# Fitting a minibinder to a cold shock domain

The binder covers a sheet of exposed aromatic side chains, bordered by lysine-bearing loops and a short helix. This surface belongs to a cold shock domain-containing protein from Ferruginivarius sediminum. All structures and binding effects here are computed estimates, untested by experiment.

Target: MESTARVFPTMQNQQVPAASMTGTIKWFNTEKGYGFVRPDDGSSDIFLHITALKRANLDNVPEGAAITFEMVEAQKGRQVSKVVTVDPSTAPAKTPQGAPRGRPNGG

Starting 91-residue minibinder: SKKFKFFRRLRFRRILRKKGLSEEQIEIAIALIVGLMATARGKTSEEEVEEIEDEVMDMDEKGFQKAKRMLKENPNFVIEDQQGVYNIIIQ

Computed backbone of the complex, before any changes:
């Protein structure tokens, strides 16, 4: 019922640069400072280093978040060069099995 | 045996340090080498990457020369000061 019927605004957000790609965070480990993105187009996973997140004023990304990004590709060395957006709400807490989501730690 | 595992995990870092890399450059180099190996092998799950990381940390000089050859076929192994993409030169 609370469908995200909340329309995204039609504020011409359709002008994504042609070099941008979309995908989801496969995993990211803040202690190691890197992880991988799974591209939506089914191509190979792409390396993501924490420095690309920091340039976008982020210090972490949750697994499963949607990401729009640019990458650099040399022969086989592909990595994220720019994080454009991250949408962490792409995985609404849909089926917690009795573990409450909102802990009272002011989250 | 715990001591042997600890020293084996320091071996590759010592090799890189003898090549003149700072501690920051060493961490970046390890992450890039691991990421390239994971991508080339198609093994990018977190568990698979941890196994690759352990392999890298146990490399000796012969293993380093093999990794260097693989990186040479990927010439973007360059230290960039552009704060978004770190590529490290090991020549």
């Amino acid at each position: 019922m609370e469908s995200t019927a909340r329309v995204f605004p039609t504020m011409q957000n359709q002008q994504v640069p042609a070099a941008s790609m979309t995908g989801t965070i496969k995993w990211f480990n803040t202690e190691k400072g890197y992880g991988f993105v799974r591209p939506d187009d089914g191509s190979s996973d792409i390396f993501l280093h924490i420095t690309a997140l920091k340039r976008a004023n982020l210090d972490n990304v949750p697994e499963g978040a949607a990401i729009t990004f640019e990458m650099v590709e040399a022969q086989k060395g592909r990595q994220v060069s720019k994080v454009v957006t991250v949408d962490p709400s792409t995985a609404p807490a849909k089926t917690p099995q009795g573990a409450p989501r909102g802990r009272p730690n002011g989250g | 045996s715990k001591k042997f595992k600890f020293f084996r995990r320091l071996r590759f870092r010592r090799i890189l340090r003898k090549k003149g890399l700072s501690e920051e450059q060493i961490e970046i180099a390890i992450a890039l080498i691991v990421g390239l190996m994971a991508t080339a092998r198609g093994k990018t799950s977190e568990e698979e990457v941890e196994e690759i990381e352990d392999e890298v940390m146990d490399m000796d000089e012969k293993g380093f020369q093999k990794a260097k050859r693989m990186l040479k076929e990927n010439p973007n192994f360059v230290i960039e000061d552009q704060q978004g993409v770190y590529n490290i030169i090991i020549q």

Each candidate mutates the incumbent, the best binder so far, and only improvements carry forward.

## L32M

Problem: Binder L32, in helix 2, grazes target F47 and Q79. Is L32M enhancing, neutral or detrimental?

Solution: Neutral, by prediction. Methionine rests against target F47 and H49 without evident benefit.

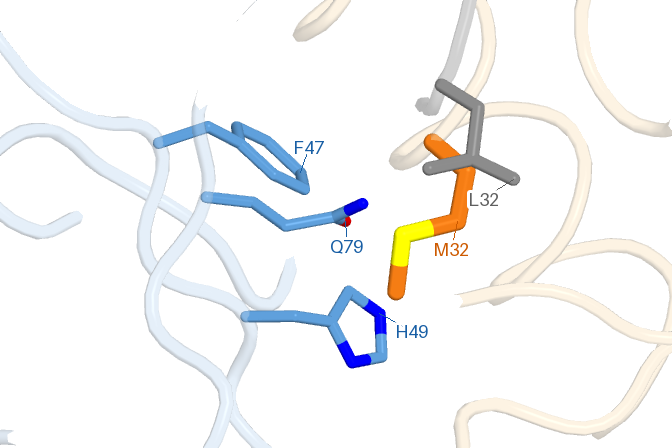
L32M with target F47, H49 and Q79 (old side chain gray, new orange, target blue). In every panel, a dashed line is a polar contact in that particular model; only those that persist from model to model count as bonds in the text.

## G35M, L36R, A38Y and V49Y

Problem: Binder G35 grazes target F36 and F47, and L36 target K76; A38 meets target F36, and V49 target W27 and Y34. What happens with G35M, L36R, A38Y and V49Y?

Solution: Predicted binding deteriorates sharply, with no reliable pose. Four larger side chains may overcrowd the interface.

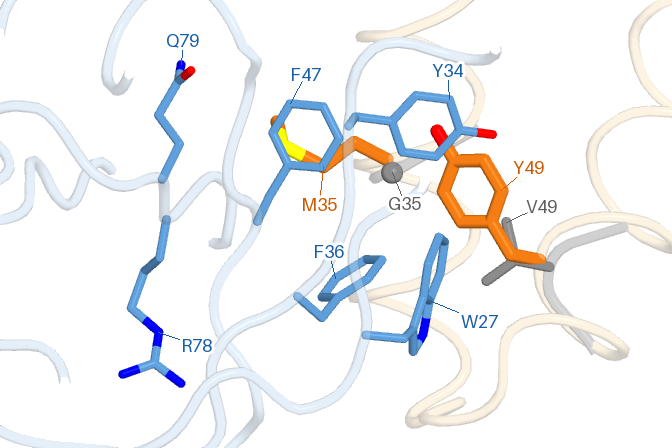
V49Y and G35M overlaid on the earlier pose, near target W27, Y34, F36 and F47.

## T44M

Problem: Binder loop residue T44 hydrogen-bonds to target K26, D45 and W27. Which way does T44M move binding?

Solution: Predicted binding stays put. The first two bonds disappear, but the backbone bond to target W27 and packing against target F36 and D45 survive, and apparently suffice.

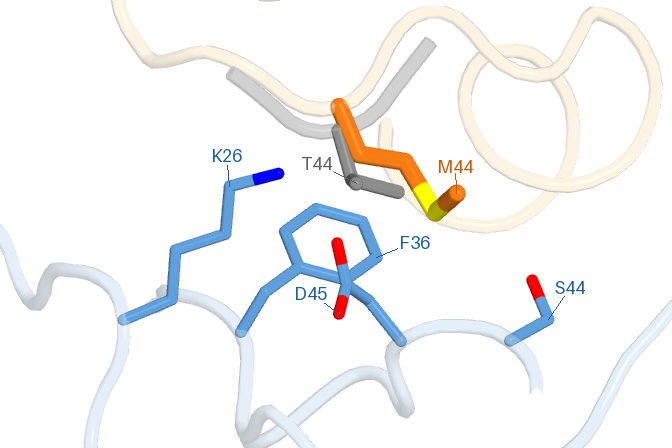
T44M near target K26, F36 and D45, with the old binder overlaid on the new pose.

## E46A and E73Y

Problem: Binder E46, in helix 3, contacts target W27 and hydrogen-bonds to target N29; binder E73, in helix 4, has no steady partner. Do E46A and E73Y enhance affinity?

Solution: No, predicted affinity is comparable. Alanine retains only target W27, while tyrosine reaches target Q75. The hydrogen bond may be dispensable.

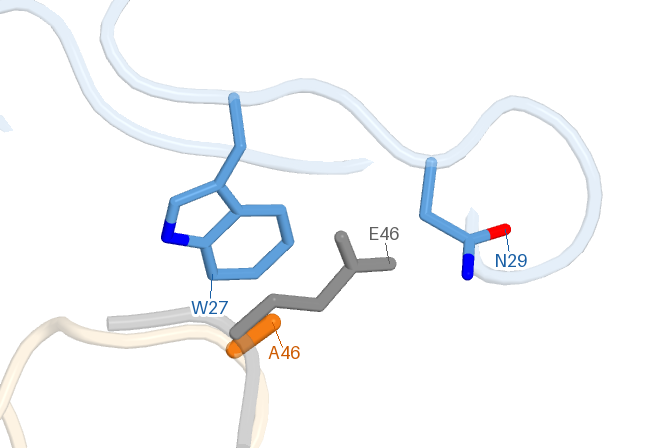
E46A with target W27 and N29.

## T44Q and E46D

Problem: Binder T44 and E46 together engage target K26, W27, N29, F36 and D45. Do T44Q and E46D affect binding at all?

Solution: Yes, predicted binding weakens greatly, leaving no dependable pose. Lengthening one polar side chain while shortening the other may misalign their contacts.

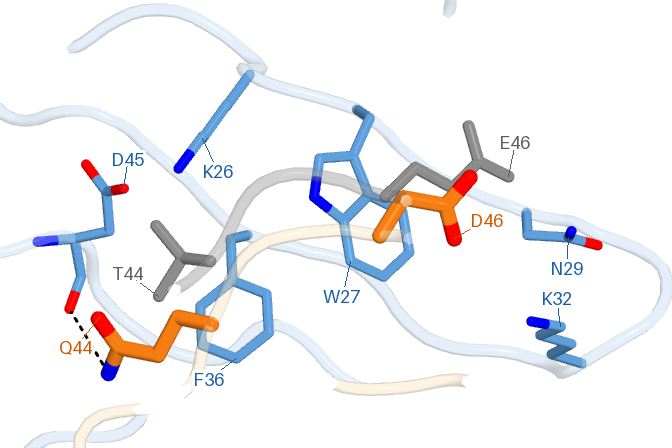
T44Q and E46D with target K26, W27, N29 and D45.

## V49Q and E73D

Problem: Binder V49, in helix 3, lies against target W27 and Y34; binder E73 is unengaged. Do V49Q and E73D lose or gain affinity?

Solution: They gain predicted affinity and join the incumbent. Glutamine keeps the packing and hydrogen-bonds to target Y34, while aspartate grazes target A74 and Q75. The pose shifts, bringing binder I28 and L32 to target H49, so the benefit may be distributed.

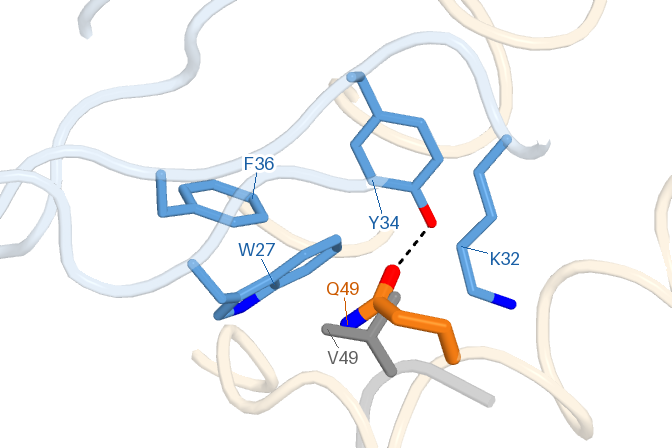
V49Q with target W27, K32, Y34 and F36.

## L32Q and T39M

Problem: In binder helix 2, L32 meets target F47 and H49, and T39 meets target G77. How would you classify L32Q with T39M?

Solution: Detrimental, by prediction. Glutamine hydrogen-bonds to target Q79 and methionine adds target F36, but the pose shifts and binder I28 leaves target H49. Lost ring contacts may outweigh the additions.

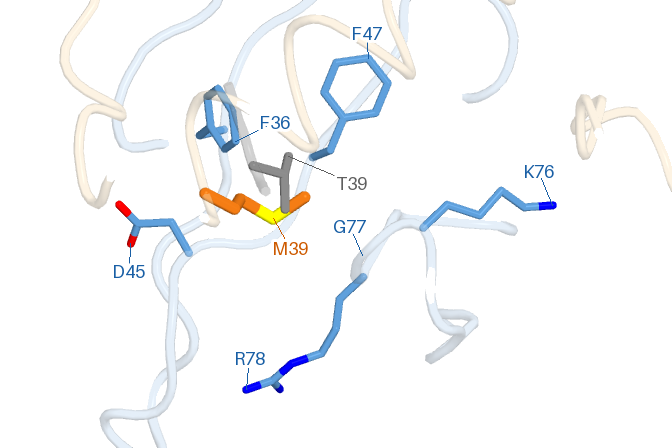
T39M with target F36, F47 and G77.

## G35N and Q91S

Problem: Binder G35, in helix 2, skims target Y34, F36 and F47; the backbone of the binder's terminal Q91 hydrogen-bonds to target R55. What happens with G35N and Q91S?

Solution: Modelled binding deteriorates severely, with no convincing pose. Asparagine may not fit against the rings, though Q91S could contribute.

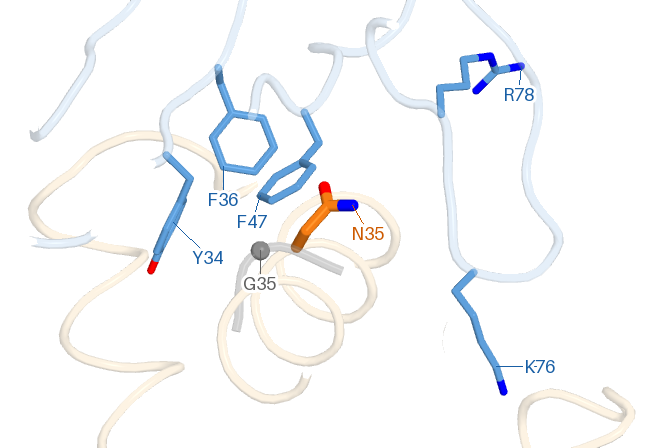
G35N with target Y34, F36 and F47.

## A31V and E46D

Problem: Binder A31, in helix 2, touches target G33; binder E46 engages target W27 and N29. Where do A31V and E46D move binding?

Solution: Far downward, by prediction. Valine reaches target Y34 and H49, aspartate trades target N29 for a salt bridge with target K32, and binder L36 leaves target F47. E46D appears in two steep losses, making it suspect, though neither isolates it.

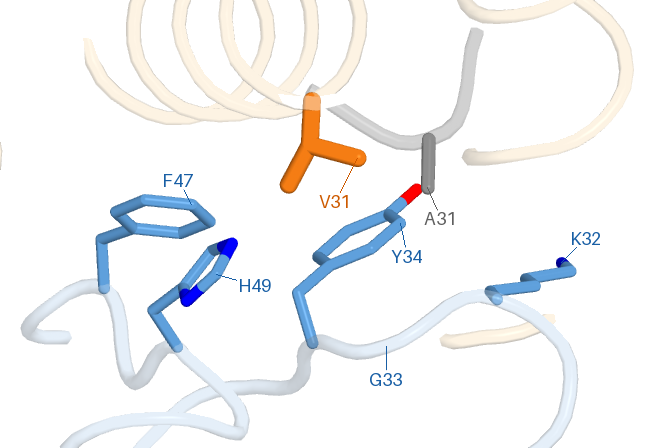
A31V with target G33, Y34 and H49.

## G84E

Problem: Binder G84, in helix 5, has no steady target contact. Does G84E enhance affinity?

Solution: Yes, predicted affinity is enhanced, and G84E carries forward. Glutamate also lacks a partner, but the pose shifts: binder L36 gains target K76, T39 gains target F36, and E50 pairs with target K32, while binder I28, A31 and L32 lose contacts. The effect is presumably indirect, perhaps through a steadier helix.

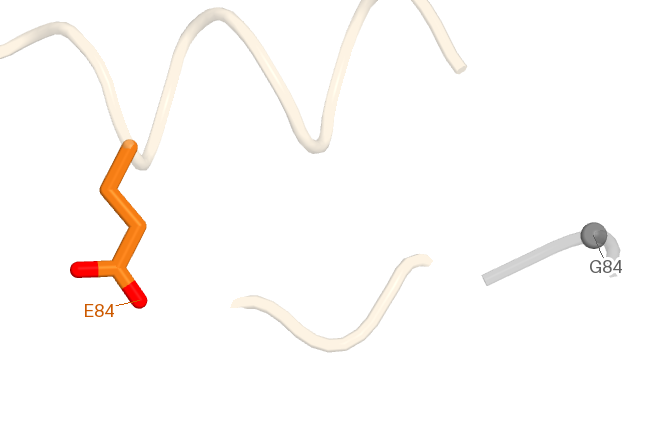
G84E, with the old binder overlaid on the new pose and no target residue nearby.

## G42T, E46Q, F77E and D81E

Problem: Binder loop residue F77 nestles against target F47, G77, R78 and Q79. Binder D81 pairs with target R55, E46 engages target W27 and N29, and G42 is unengaged. Do G42T, E46Q, F77E and D81E change anything?

Solution: Yes, they greatly weaken predicted binding. Binder E77 loses target F47 and R78, Q46 loses target N29, and E81 keeps the salt bridge. Replacing a well-packed ring with a charge is a plausible cause.

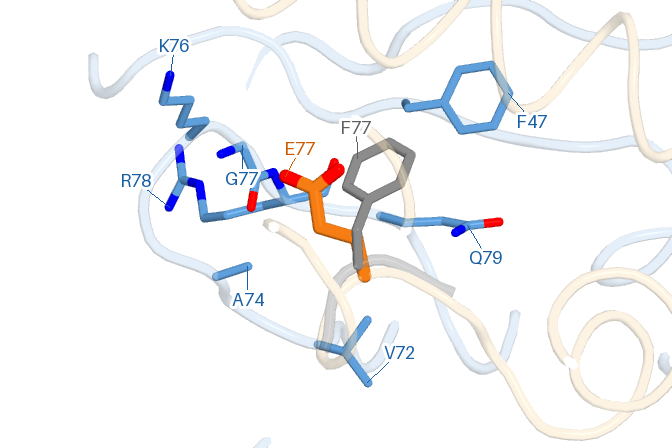
F77E with target F47, G77, R78 and Q79.

## E53G and N76D

Problem: Binder E53, in helix 3, salt-bridges to target K32; binder loop residue N76 touches target A74. Do E53G and N76D lose or gain affinity?

Solution: They lose substantial predicted affinity. Aspartate retains target A74, but the salt bridge disappears, as do hydrogen bonds from binder A40 and T44 to target K76 and K26. Glycine may also loosen the helix.

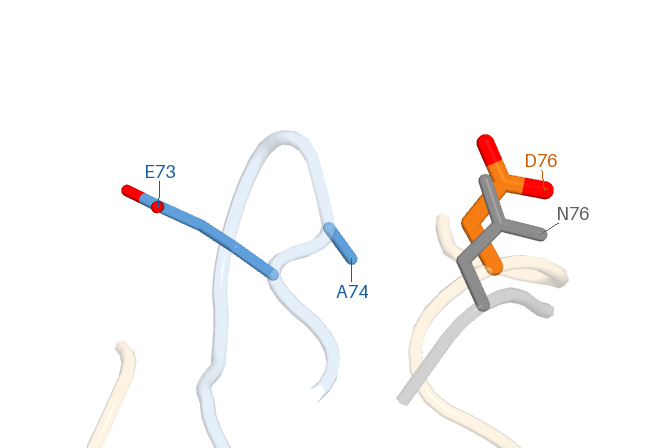
N76D with target E73 and A74.

## E46S

Problem: Binder E46 still engages target W27 and N29. Is E46S enhancing, neutral or detrimental?

Solution: Neutral in the model. Serine keeps contact with target W27 alone, again suggesting that the hydrogen bond contributes little.

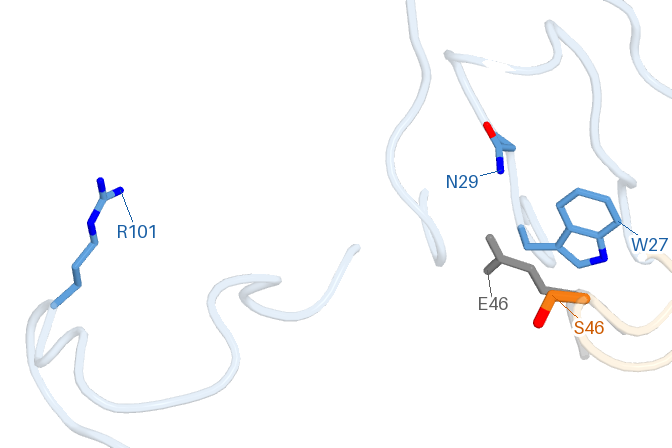
E46S with target W27, N29 and R101.

## L32I and E46R

Problem: Binder L32 now grazes target F47 and Q79, while E46 meets target W27 and N29. What happens with L32I and E46R?

Solution: Predicted binding stays level. Isoleucine skims target F47; arginine keeps target W27 and pairs with target E63. Elsewhere, binder E80 gains a salt bridge and E50 loses one, possibly an even trade.

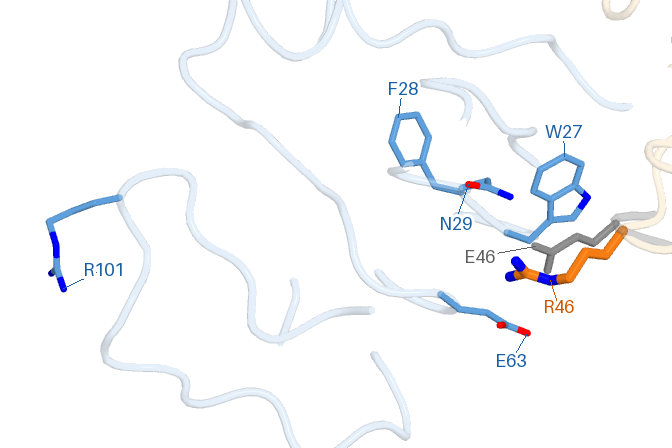
E46R with target W27, N29 and E63.

## F77W

Problem: Binder F77 lies against target F47, G77, R78 and Q79. Which way does F77W move binding?

Solution: Neither way, by prediction. Tryptophan preserves these contacts and adds target A74, suggesting that either ring fills the site adequately.

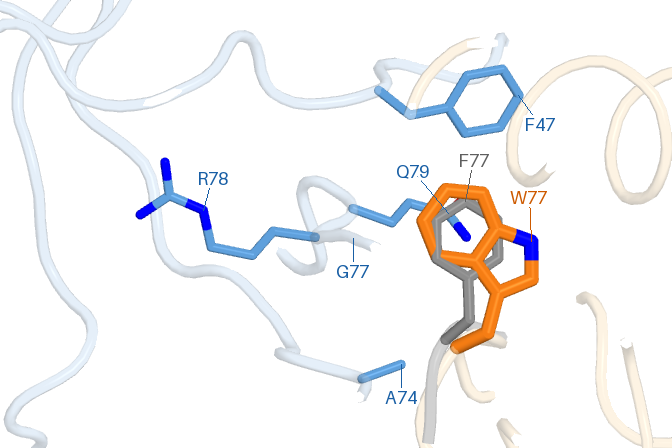
F77W with target F47, A74, R78 and Q79.

## T39S, S45L, Q49V and D73E

Problem: Binder T39 touches target F36 and hydrogen-bonds to target K76's backbone. Binder S45 grazes target K26 and W27, Q49 meets target W27 and Y34, and D73 skims target Q75. Do T39S, S45L, Q49V and D73E enhance affinity?

Solution: Yes, predicted affinity rises, and this candidate becomes the incumbent. Valine adds target F36, the other three touch only lightly, and binder E80 pairs with target R55. Hydrophobic packing may help, but no mutation is isolated.

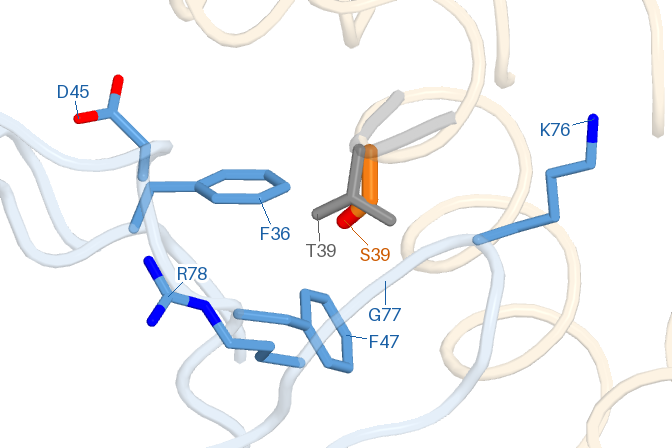
T39S with target F36, F47 and K76.

## S39H, E46L, I79V and Q82E

Problem: Binder S39 skims target F36, F47 and K76 through R78, and E46 engages target W27 and N29. Binder I79 meets target A52, Q79 and S81, while Q82 hydrogen-bonds to target T51 and Q79. Do S39H, E46L, I79V and Q82E affect binding?

Solution: Yes, predicted binding weakens sharply. Leucine loses target N29, valine target A52, and glutamate target T51. Histidine contacts target F36, G77 and R78, and its bulk may explain why binder A40 loses its backbone bond to target K76.

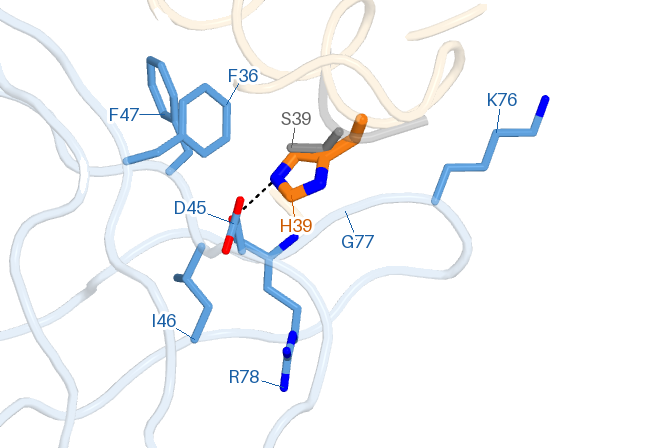
S39H with target F36, K76, G77 and R78.

## What this target wants

The best design, predicted to bind far better than the start: SKKFKFFRRLRFRRILRKKGLSEEQIEIAIALIVGLMASARGKTLEEEVEEIEDEVMDMDEKGFQKAKRMLKENPNFVIEDQQEVYNIIIQ

It carries T39S, S45L and G84E; positions 49 and 73 are back to their starting residues.

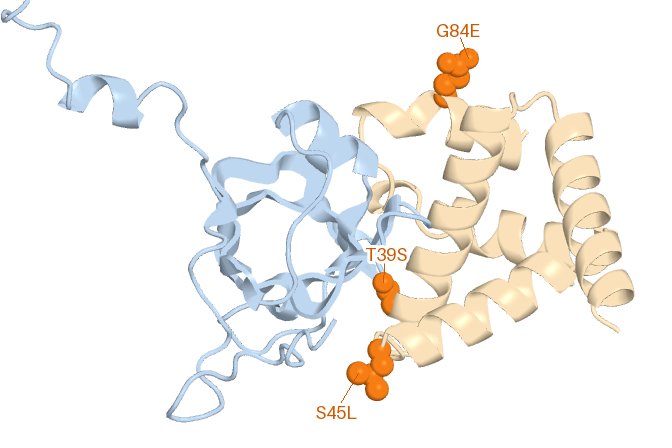
The final complex, target pale blue and binder pale orange, with changed side chains as orange spheres.

The predictions favor compact binder residues over target W27, Y34, F36 and F47: A31, V34, G35, A38 and serine or threonine at 39. Binder position 49 packs here as valine or glutamine, and 77 suits phenylalanine or tryptophan.

Around this center, they favor backbone hydrogen bonds from binder A40, T44 and F77, hydrophobic I79, and hydrogen-bonding amides at N74 and Q82. Acids complement the basic rim: binder E53 meets target K32, and binder E80 and D81 meet target R55. Binder position 32 tolerates methionine or isoleucine, and 46 accepts alanine, serine or arginine.

The predictions disfavor candidates with added bulk at binder 31, 35, 38 or 39, aspartate at 46, glycine at 53, or glutamate at 77. Each warning comes from combined mutations, so individual blame remains uncertain.